A phenylalanine near the C terminus of the target, a DUF424 family protein from a Thermoplasmata archaeon, lay where all three complementarity-determining regions (CDRs) of a designed nanobody converged. All structures and binding effects described here were predicted by computation, and none was measured.

The target sequence was: MIYVKVHKRQGHICAAACDEELLGETLEEEPYCVTIKNEFFGGELVDDEDKATSALFQRSSSLNLFGERAVALAIEAGCIDPDNVVRIKGVPHAQMFAI

The starting nanobody sequence was: QVQLVESGGGPVEAGGSLRLSCAASGRLSGNDLLAWFRQAPGKEREFLSVLNWAGGTLSIADSVKGRFTMSRDPAKITVYLQMNGLKPEDTAVYYCAAVDGLGPVFFAFPGDYADWGQGTQVTVSS

This is the structural model for those sequences.
């Protein structure tokens, strides 16, 4: 299961997603110190292969993703280049910004 | 909080180049976003470019793609905007802005950025 939260402004969509167990965790590894905050990531729980979430990612203006399952879904949706995934304490993280 | 100070603006002839600097004081983390905006007289602030402090440039606006390049120097805690092929319509006050990248930031919206510099004027003569 993964958490997915939608943030909307004036027709633009930001989707934040993380693996279920990562919500609320703090990851510290130079140059990163990040907390996977409930306010940003704490949305609906969905299946790791949820088609509606895949489609959401494809129409989003930005993506912020933590975890193997969340990142894999976005890669499979064609939204994230695997070469742009970074690891923080072994946890994959990826972002996408579209104009 | 991060204090930001822009420099490097000034008059320049059309077709010319300038490099703007934005020096940060205080602590930056790898997930901080640094962005350049500009504001021409009578217009809204326009997004130009954003980078992630650890990872480099994440986006650049189509209106300046190919002419403007954003970069950083971690040793000087500074971001740059290299502007080439300048046109009179590039005349504006140029601003540097910063925000924590792990929030609901729509990078093109100035209201999402927490810290701003004072701006530096760029004036392109024909």
């Amino acid at each position: 299961m993964i958490y997915v939260k939608v943030h909307k402004r004036q027709g633009h969509i930001c989707a934040a997603a993380c693996d279920e167990e990562l919500l609320g965790e703090t990851l510290e590894e130079e140059p990163y110190c990040v907390t996977i905050k409930n306010e940003f990531f704490g949305g609906e729980l969905v299946d790791d292969e949820d088609k509606a979430t895949s489609a959401l990612f494809q129409r989003s203006s930005s993506l912020n993703l933590f975890g193997e399952r969340a990142v894999a879904l976005a890669i499979e949706a064609g939204c994230i280049d695997p070469d742009n995934v970074v690891r923080i304490k072994g946890v994959p993280h990826a972002q996408m910004f579209a104009i | 909080q991060v204090q930001l100070v822009e420099s490097g603006g000034g008059p320049v002839e059309a077709g010319g180049s300038l490099r703007l600097s934005c020096a940060a004081s205080g602590r930056l983390s790898g997930n901080d976003l640094l962005a350049w905006f500009r504001q021409a007289p009578g217009k809204e602030r326009e997004f130009l470019s954003v980078l992630n402090w650890a990872g480099g440039t994440l986006s650049i606006a189509d209106s300046v793609k190919g002419r403007f390049t954003m970069s950083r120097d971690p040793a000087k805690i500074t971001v740059y905007l290299q502007m080439n092929g300048l046109k009179p319509e590039d005349t504006a006050v140029y601003y540097c802005a910063a925000v924590d990248g792990l929030g609901p930031v729509f990078f093109a919206f100035p209201g999402d950025y927490a810290d701003w510099g004072q701006g530096t004027q760029v004036t392109v003569s024909s």

That phenylalanine, target Phe97, was surrounded by binder Leu33, Val50, Leu58 and Phe107. The binder's CDR3 also reached across neighbouring strands to target Arg9, while CDR1 and CDR2 met target Pro31 and Tyr32. Each candidate was made by mutating the working design, the best nanobody up to that point, and was judged against it.

The first candidate, p.Gly101Asp with p.Phe109Tyr, was predicted to weaken binding. In CDR3, the Gly101 backbone had hydrogen-bonded to target Asn64, and Phe109 had rested against target Arg9 and His12. Both mutations added polarity, but the new complex could not be modelled reliably, leaving the cause open.

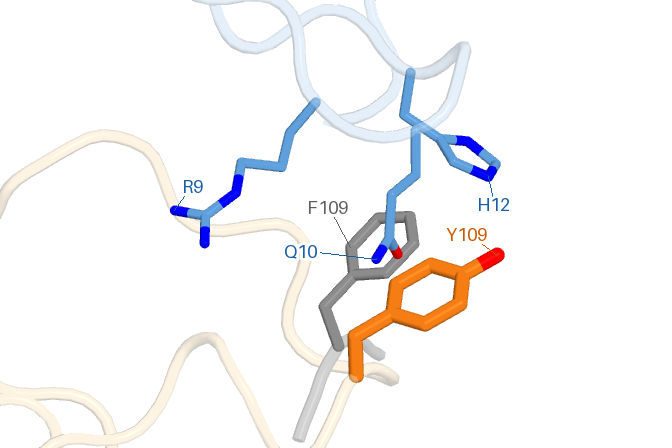
The p.Phe109Tyr mutation is shown with the old side chain in gray, the new one in orange, and target Arg9, Gln10 and His12 in blue. Only one of the repeated predictions is pictured each time, with dashes for its possible hydrogen bonds; the discussion ignores those that don't recur across predictions.

Pairing p.Leu58Phe with p.Pro104Arg was expected to hurt. Leu58 in CDR2 had lain against target Phe97, and Pro104 in CDR3 against target His7 and Phe40. Trading a compact, rigid proline for a long charged side chain may have spoiled the fit, although the candidate's placement was uncertain and neither mutation was tested alone.

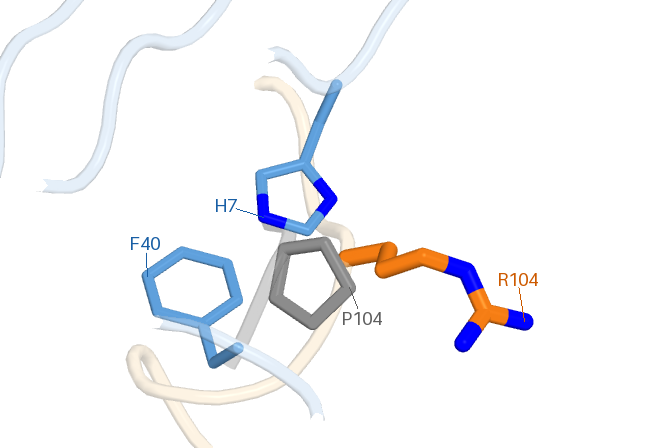
The p.Pro104Arg mutation is shown beside target His7 and Phe40.

The CDR3 mutations p.Phe107Met and p.Asp112Lys were predicted to be damaging. Phe107 had covered target Phe97, Ala98 and Ile99, and Asp112 had formed a salt bridge with target Arg9. Lysine would turn that attraction into repulsion, a plausible cost, though no dependable structure supported this reading.

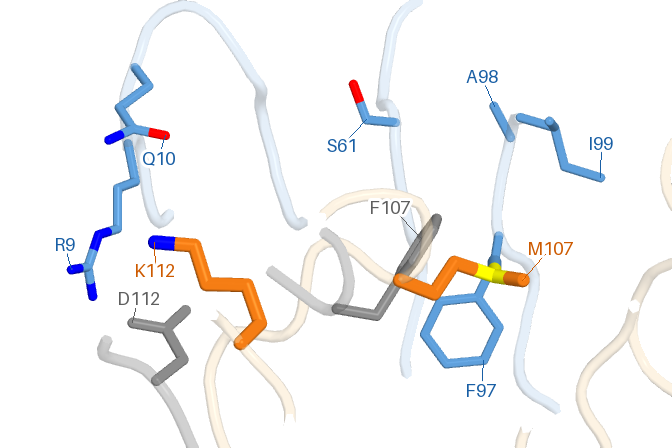
Mutations p.Phe107Met and p.Asp112Lys appear with target Arg9, Phe97, Ala98 and Ile99.

A candidate carrying p.Gly30Glu and p.Phe106Ala was predicted to impair binding. Gly30 in CDR1 had shared a main-chain hydrogen bond with target Pro31, while Phe106 in CDR3 had spread over target His7 to Arg9 and His12 to Cys14. The pair removed both a flexible glycine and a broad aromatic surface, and the uncertain model could not distinguish their effects.

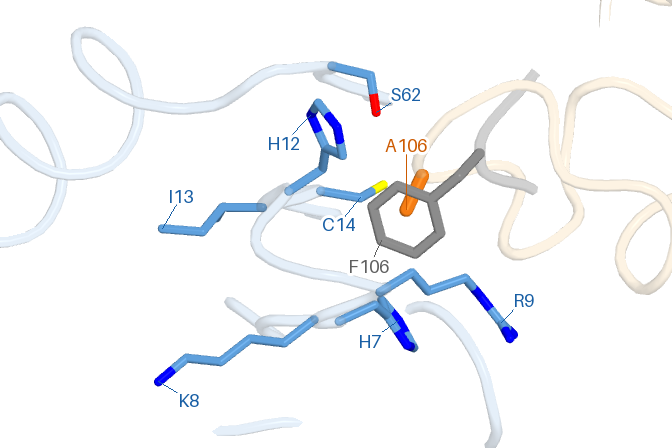
The p.Phe106Ala mutation is drawn with target residues including His7, Arg9, His12 and Cys14.

When p.Phe106Ala was combined with p.Phe109Leu, the change was predicted to be tolerated, without any gain. The binding geometry was again unresolved, but the two rings that had leaned on target Arg9 and His12 appeared dispensable. This cast suspicion on the Gly30 mutation in the preceding candidate. The starting nanobody remained the working design.

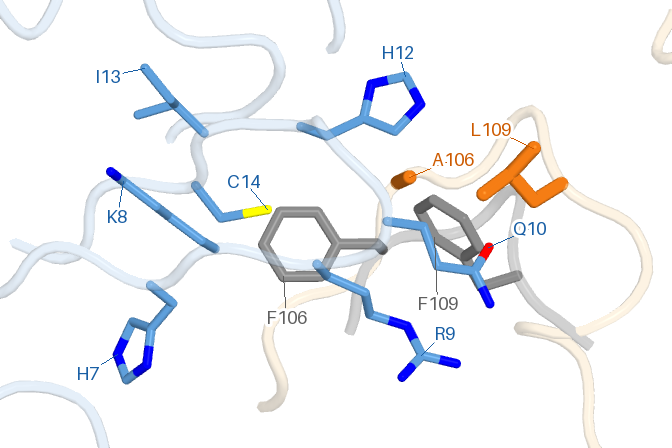
Mutations p.Phe106Ala and p.Phe109Leu are shown near target His7, Arg9, His12 and Cys14.

Together, p.Ser29Tyr and p.Asn52Lys were predicted to improve binding. In CDR1, Ser29 had only grazed target Pro31, whereas the larger tyrosine lay against target Cys33. In CDR2, lysine preserved the hydrogen bond that asparagine had made to target Gln95. Elsewhere, binder Arg27 gained a salt bridge with target Glu30 and binder Asn31 a hydrogen bond to target His93, while binder Phe106 left target His7. A better-seated CDR1 may explain the benefit, though neither mutation could be credited alone. Both entered the working design.

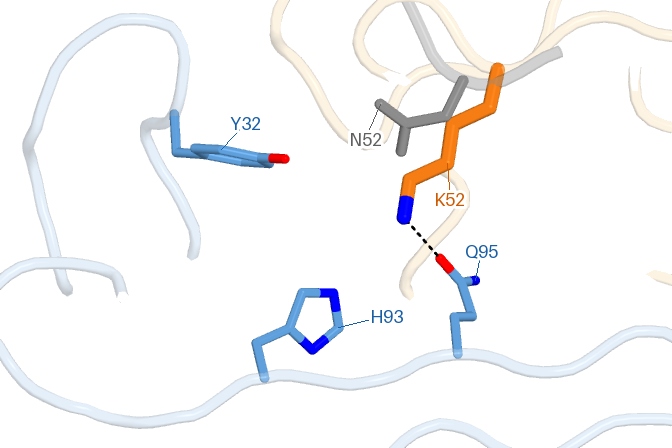
The p.Asn52Lys mutation appears with target Tyr32, His93 and Gln95.

On its own, p.Pro104Glu was predicted to diminish binding. The glutamate kept proline's contacts with target His7 and Phe40 and even added a hydrogen bond to His7, so the contacts did not explain the loss. Proline may have held CDR3 in shape, or a charge may have been costly to bury there. Either reading fitted the earlier arginine as well.

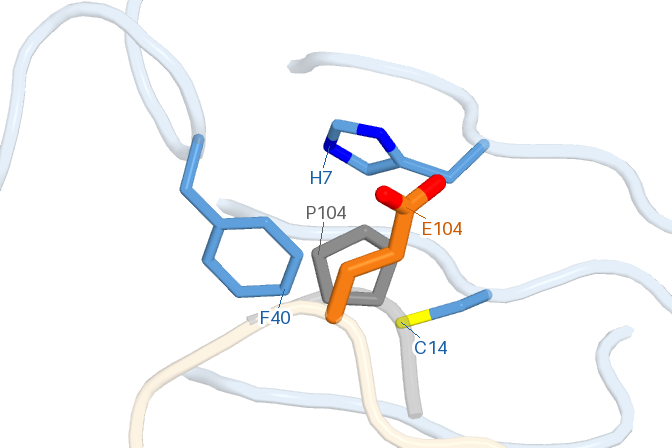
Target His7, Cys14 and Phe40 are drawn around the p.Pro104Glu mutation.

The combination of p.Leu33Val and p.Phe106Leu was predicted to leave binding essentially unchanged. Leu33 in CDR1 by then only brushed target Phe97, and the shorter valine made no lasting contact. Leu106 retained target Arg9 and His12 but gave up Ile13 and Cys14, while the backbone of binder Pro104 gained a hydrogen bond to target Arg9. The ring at position 106 again seemed unnecessary, and neither mutation was kept.

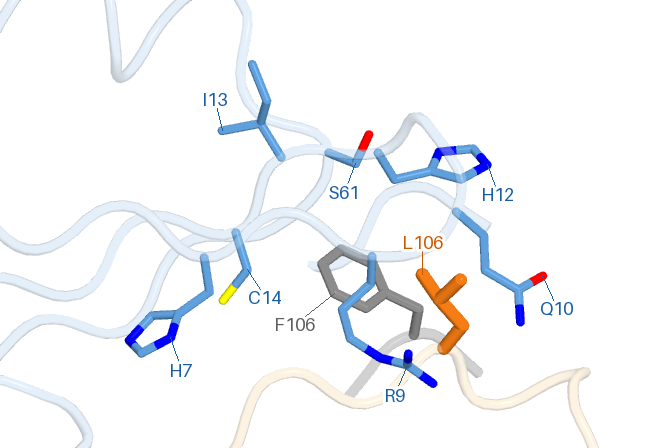
The p.Phe106Leu mutation is shown with target Arg9, His12, Ile13 and Cys14.

Introducing p.Gly103Thr and p.Phe107Leu into CDR3 was predicted to boost binding greatly. Phe107 had been touching target Phe97 and Ile99; leucine held both, added Ala98 and formed a main-chain hydrogen bond with it. The smaller hydrophobic side chain may have let the two backbones approach. Thr103, like the glycine before it, only skimmed target Phe40, with an equally faint touch on Asn64, and binder Gly101 lost its hydrogen bond to that asparagine. The contacts changed most at position 107, but threonine could also have shaped the loop. Both mutations were carried forward.

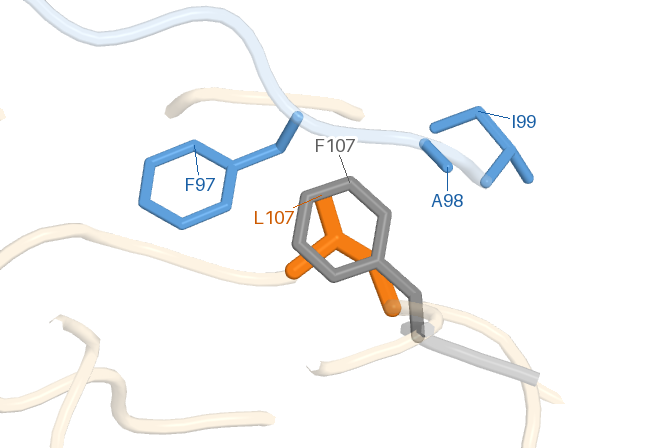
The p.Phe107Leu mutation is drawn beside target Phe97, Ala98 and Ile99.

The pair p.Gly101Leu and p.Thr103Met was predicted to be severely damaging. Gly101 had been hydrogen-bonding through its backbone to target Gln95; leucine bonded to target Asn64 instead and set its side chain against His93 and Gln95. Met103 hardly reached target Phe40. Binder Asn31 and Lys52 both lost their hydrogen bonds to Gln95, suggesting that nonpolar bulk had displaced polar partners. New packing of binder Leu102 on target Thr35 and binder Phe109 on target Arg9 evidently did not compensate.

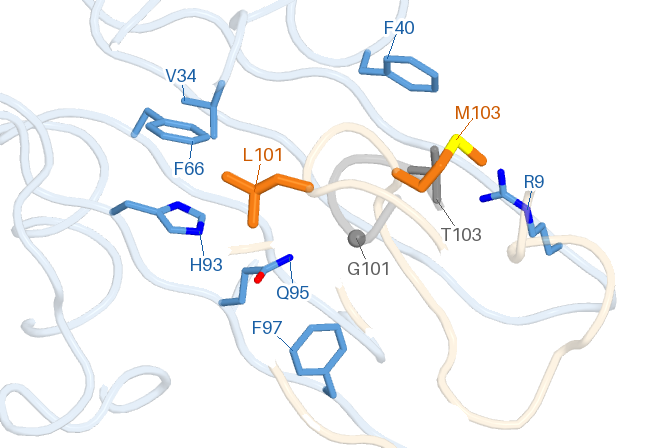
Mutations p.Gly101Leu and p.Thr103Met appear with target residues including Phe40, His93 and Gln95.

In CDR1, p.Gly30Met with p.Leu33Met was expected to hurt badly. Gly30 had supplied the backbone link to target Pro31, and Leu33 had contacted target Phe97. No trustworthy arrangement emerged for the methionines. Both candidates that replaced Gly30 had lost ground, hinting that a side chain was unwelcome there, although each carried a second mutation.

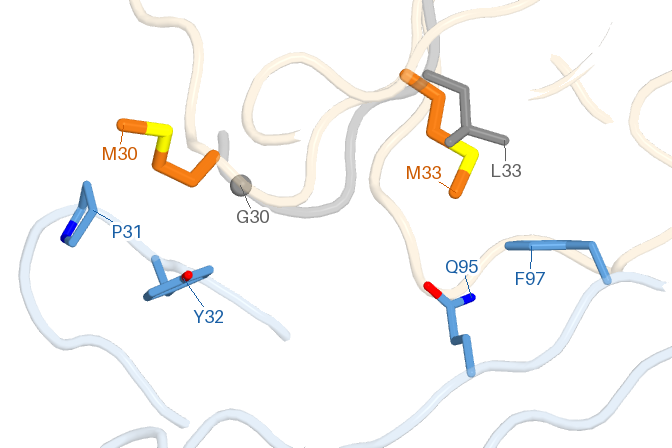
Mutations p.Gly30Met and p.Leu33Met are shown with target Pro31, Tyr32, Gln95 and Phe97.

The single mutation p.Asn31Tyr was predicted to weaken binding sharply. This CDR1 asparagine had rested on target Tyr32 while hydrogen-bonding to His93 and Gln95. Tyrosine kept the Tyr32 contact, and both touched target Cys33 and bonded to its backbone, but it forfeited the original hydrogen bonds. A small amide, able to donate and accept such bonds, apparently suited this polar patch far better than a bulky ring.

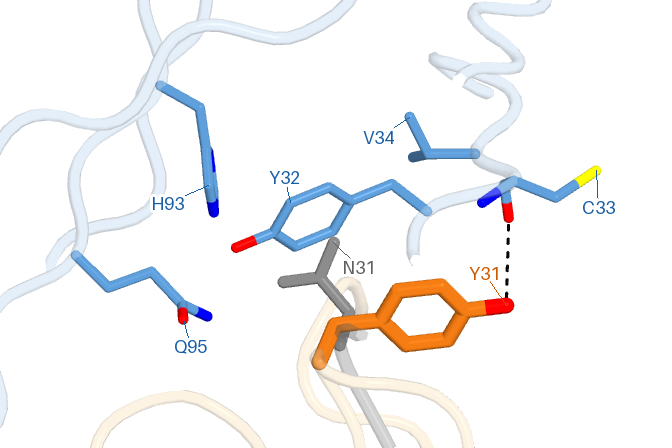
The p.Asn31Tyr mutation is drawn among target Tyr32, Cys33, His93 and Gln95.

Enlarging two CDR3 residues through p.Thr103Phe and p.Val105Leu was predicted to impair binding markedly. Phe103 made only the glancing contact with target Phe40 that threonine had made. Val105 had sat against target Phe97, whereas leucine merely brushed Ala98. Binder Leu102 gained a backbone hydrogen bond to target Asn64, but binder Asn31 lost its bond to target Gln95. The added bulk may have shifted the loop without filling useful space.

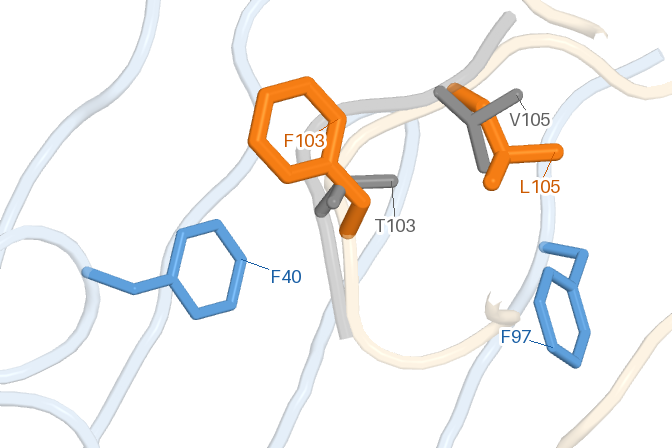
Mutations p.Val105Leu and p.Thr103Phe appear beside target Phe40 and Phe97.

The mutations p.Leu58Ile and p.Asp112Glu were predicted to diminish binding. Ile58 still met target Phe97, and Glu112 still paired with target Arg9. Elsewhere, binder Asn31 lost its bond to target His93, and binder Pro104 came away from target His7 and Phe40. These indirect losses may have outweighed new contacts from binder Leu102, Thr103 and Val105 to target Asn64, Phe40 and Cys14, respectively.

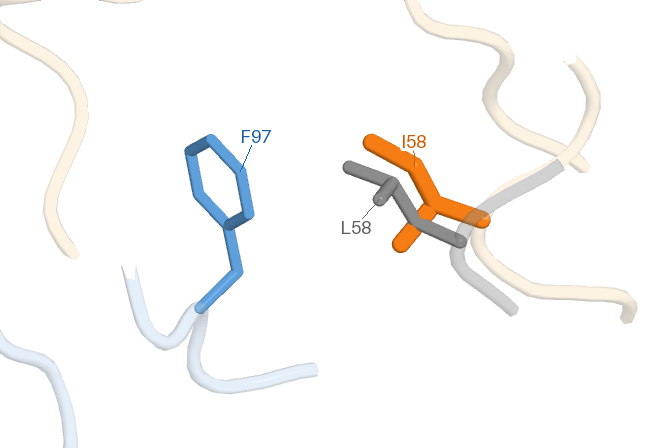
The p.Leu58Ile mutation is shown next to target Phe97.

By itself, p.Phe106Arg was predicted to be advantageous. In the working design, Phe106 had come to lie against target Ala98; arginine lay instead against target His12, close to the like charge of target Arg9. That proximity would ordinarily be unfavourable, so the contacts offered no clear explanation for the gain. The mutation joined the working design.

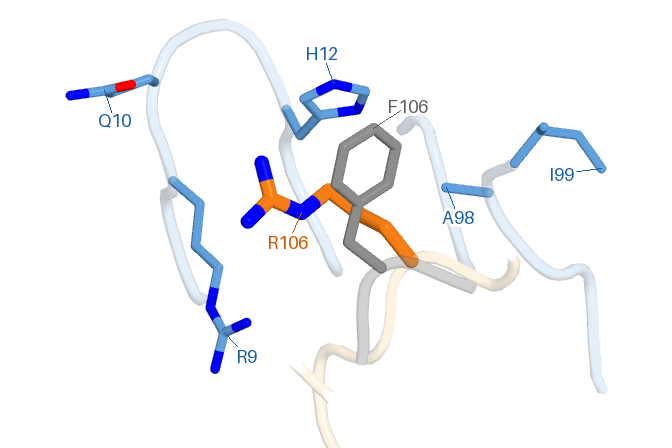
The p.Phe106Arg mutation is drawn with target Arg9, His12, Ala98 and Ile99.

A candidate bearing p.Leu107Tyr and p.Asp112Ser was predicted to weaken binding substantially. Leu107 had nestled against target Phe97 and Ile99 and bonded to the Ala98 backbone, while Asp112 had paired with target Arg9. Restoring a large ring and removing the negative charge could each have been costly, but the complex was too uncertain to tell.

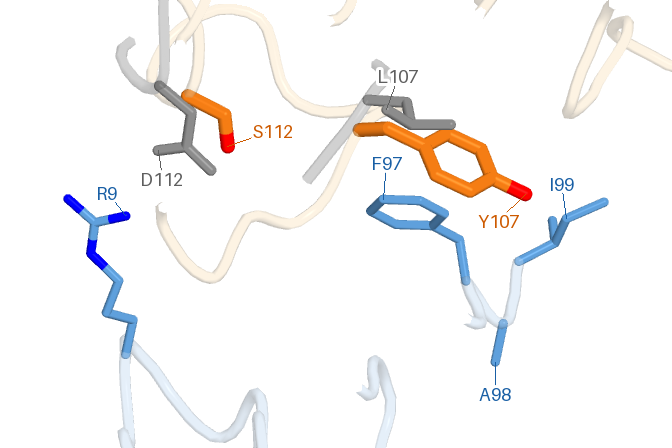
Mutations p.Leu107Tyr and p.Asp112Ser are shown with target Arg9, Phe97, Ala98 and Ile99.

Combining p.Lys52Arg with p.Phe109Tyr was expected neither to help nor to hurt. Arg52 kept the hydrogen bond to target Gln95 and added packing against it, whereas Tyr109 lost phenylalanine's hold on target Ile99. Binder Arg106 gained contact with target Arg9, but binder Val105 and Ala108 parted from target Phe97 and Ile99, and binder Leu107 lost its bond to target Ala98. Gains and losses may have cancelled, and the working design was left as it stood.

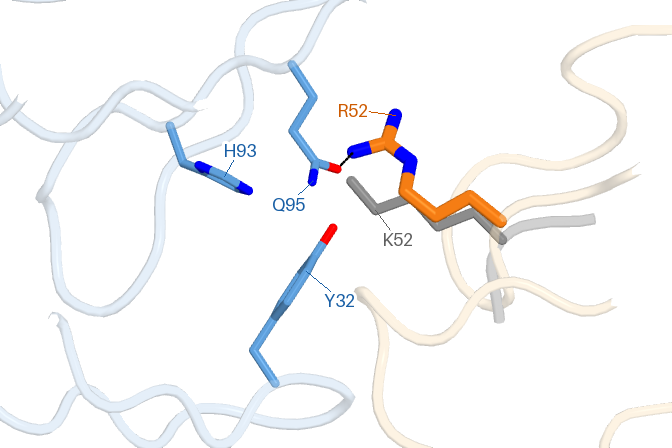
The p.Lys52Arg mutation appears with target Tyr32, His93 and Gln95.

The best design overall carried p.Ser29Tyr, p.Asn52Lys, p.Gly103Thr, p.Phe106Arg and p.Phe107Leu. Its interface was modelled with confidence, and it was predicted to bind far better than the starting nanobody.

Its sequence was: QVQLVESGGGPVEAGGSLRLSCAASGRLYGNDLLAWFRQAPGKEREFLSVLKWAGGTLSIADSVKGRFTMSRDPAKITVYLQMNGLKPEDTAVYYCAAVDGLTPVRLAFPGDYADWGQGTQVTVSS

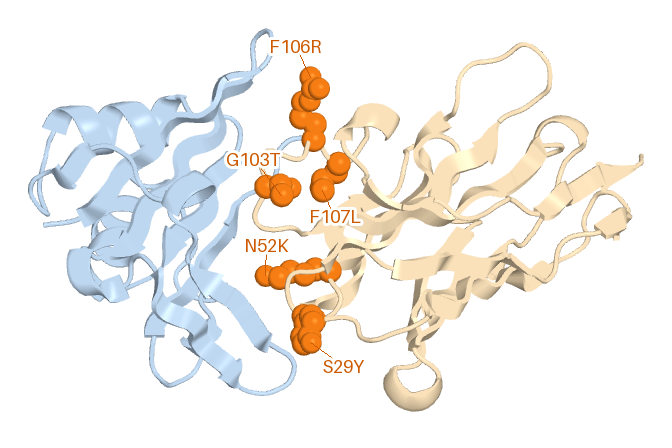
The whole final complex is shown with the target in pale blue, the binder in pale orange, and the side chains that differ from the start as orange spheres.

Taken together, the predictions favoured a binder that covered target Phe97 with aliphatic side chains, namely Leu33, Leu58, Val105 and Leu107, the last also meeting target Ile99 and pairing with the Ala98 backbone. At target His93 and Gln95 they favoured hydrogen bonding, supplied by a small amide at binder position 31, a donor such as lysine or arginine at 52, and the backbone of a glycine at 101. The preferred CDR1 placed Arg27, Tyr29 and Gly30 against target Glu30, Cys33 and Pro31, respectively. In the preferred CDR3, Leu102 lay on target Val34 and Phe66, Pro104 on target His7 and Phe40, and Asp112 beside target Arg9. Position 106 needed no aromatic ring and did best with arginine.

The predictions disfavoured tyrosine at binder position 31 and a charged residue in place of Pro104. With less certainty, because those mutations came in pairs, they also argued against side chains at 30 and 101, large residues at 103, aromatic rings at 107 and replacement of Asp112. New contacts were not expected to pay when they came at the expense of hydrogen bonds to target His93 and Gln95.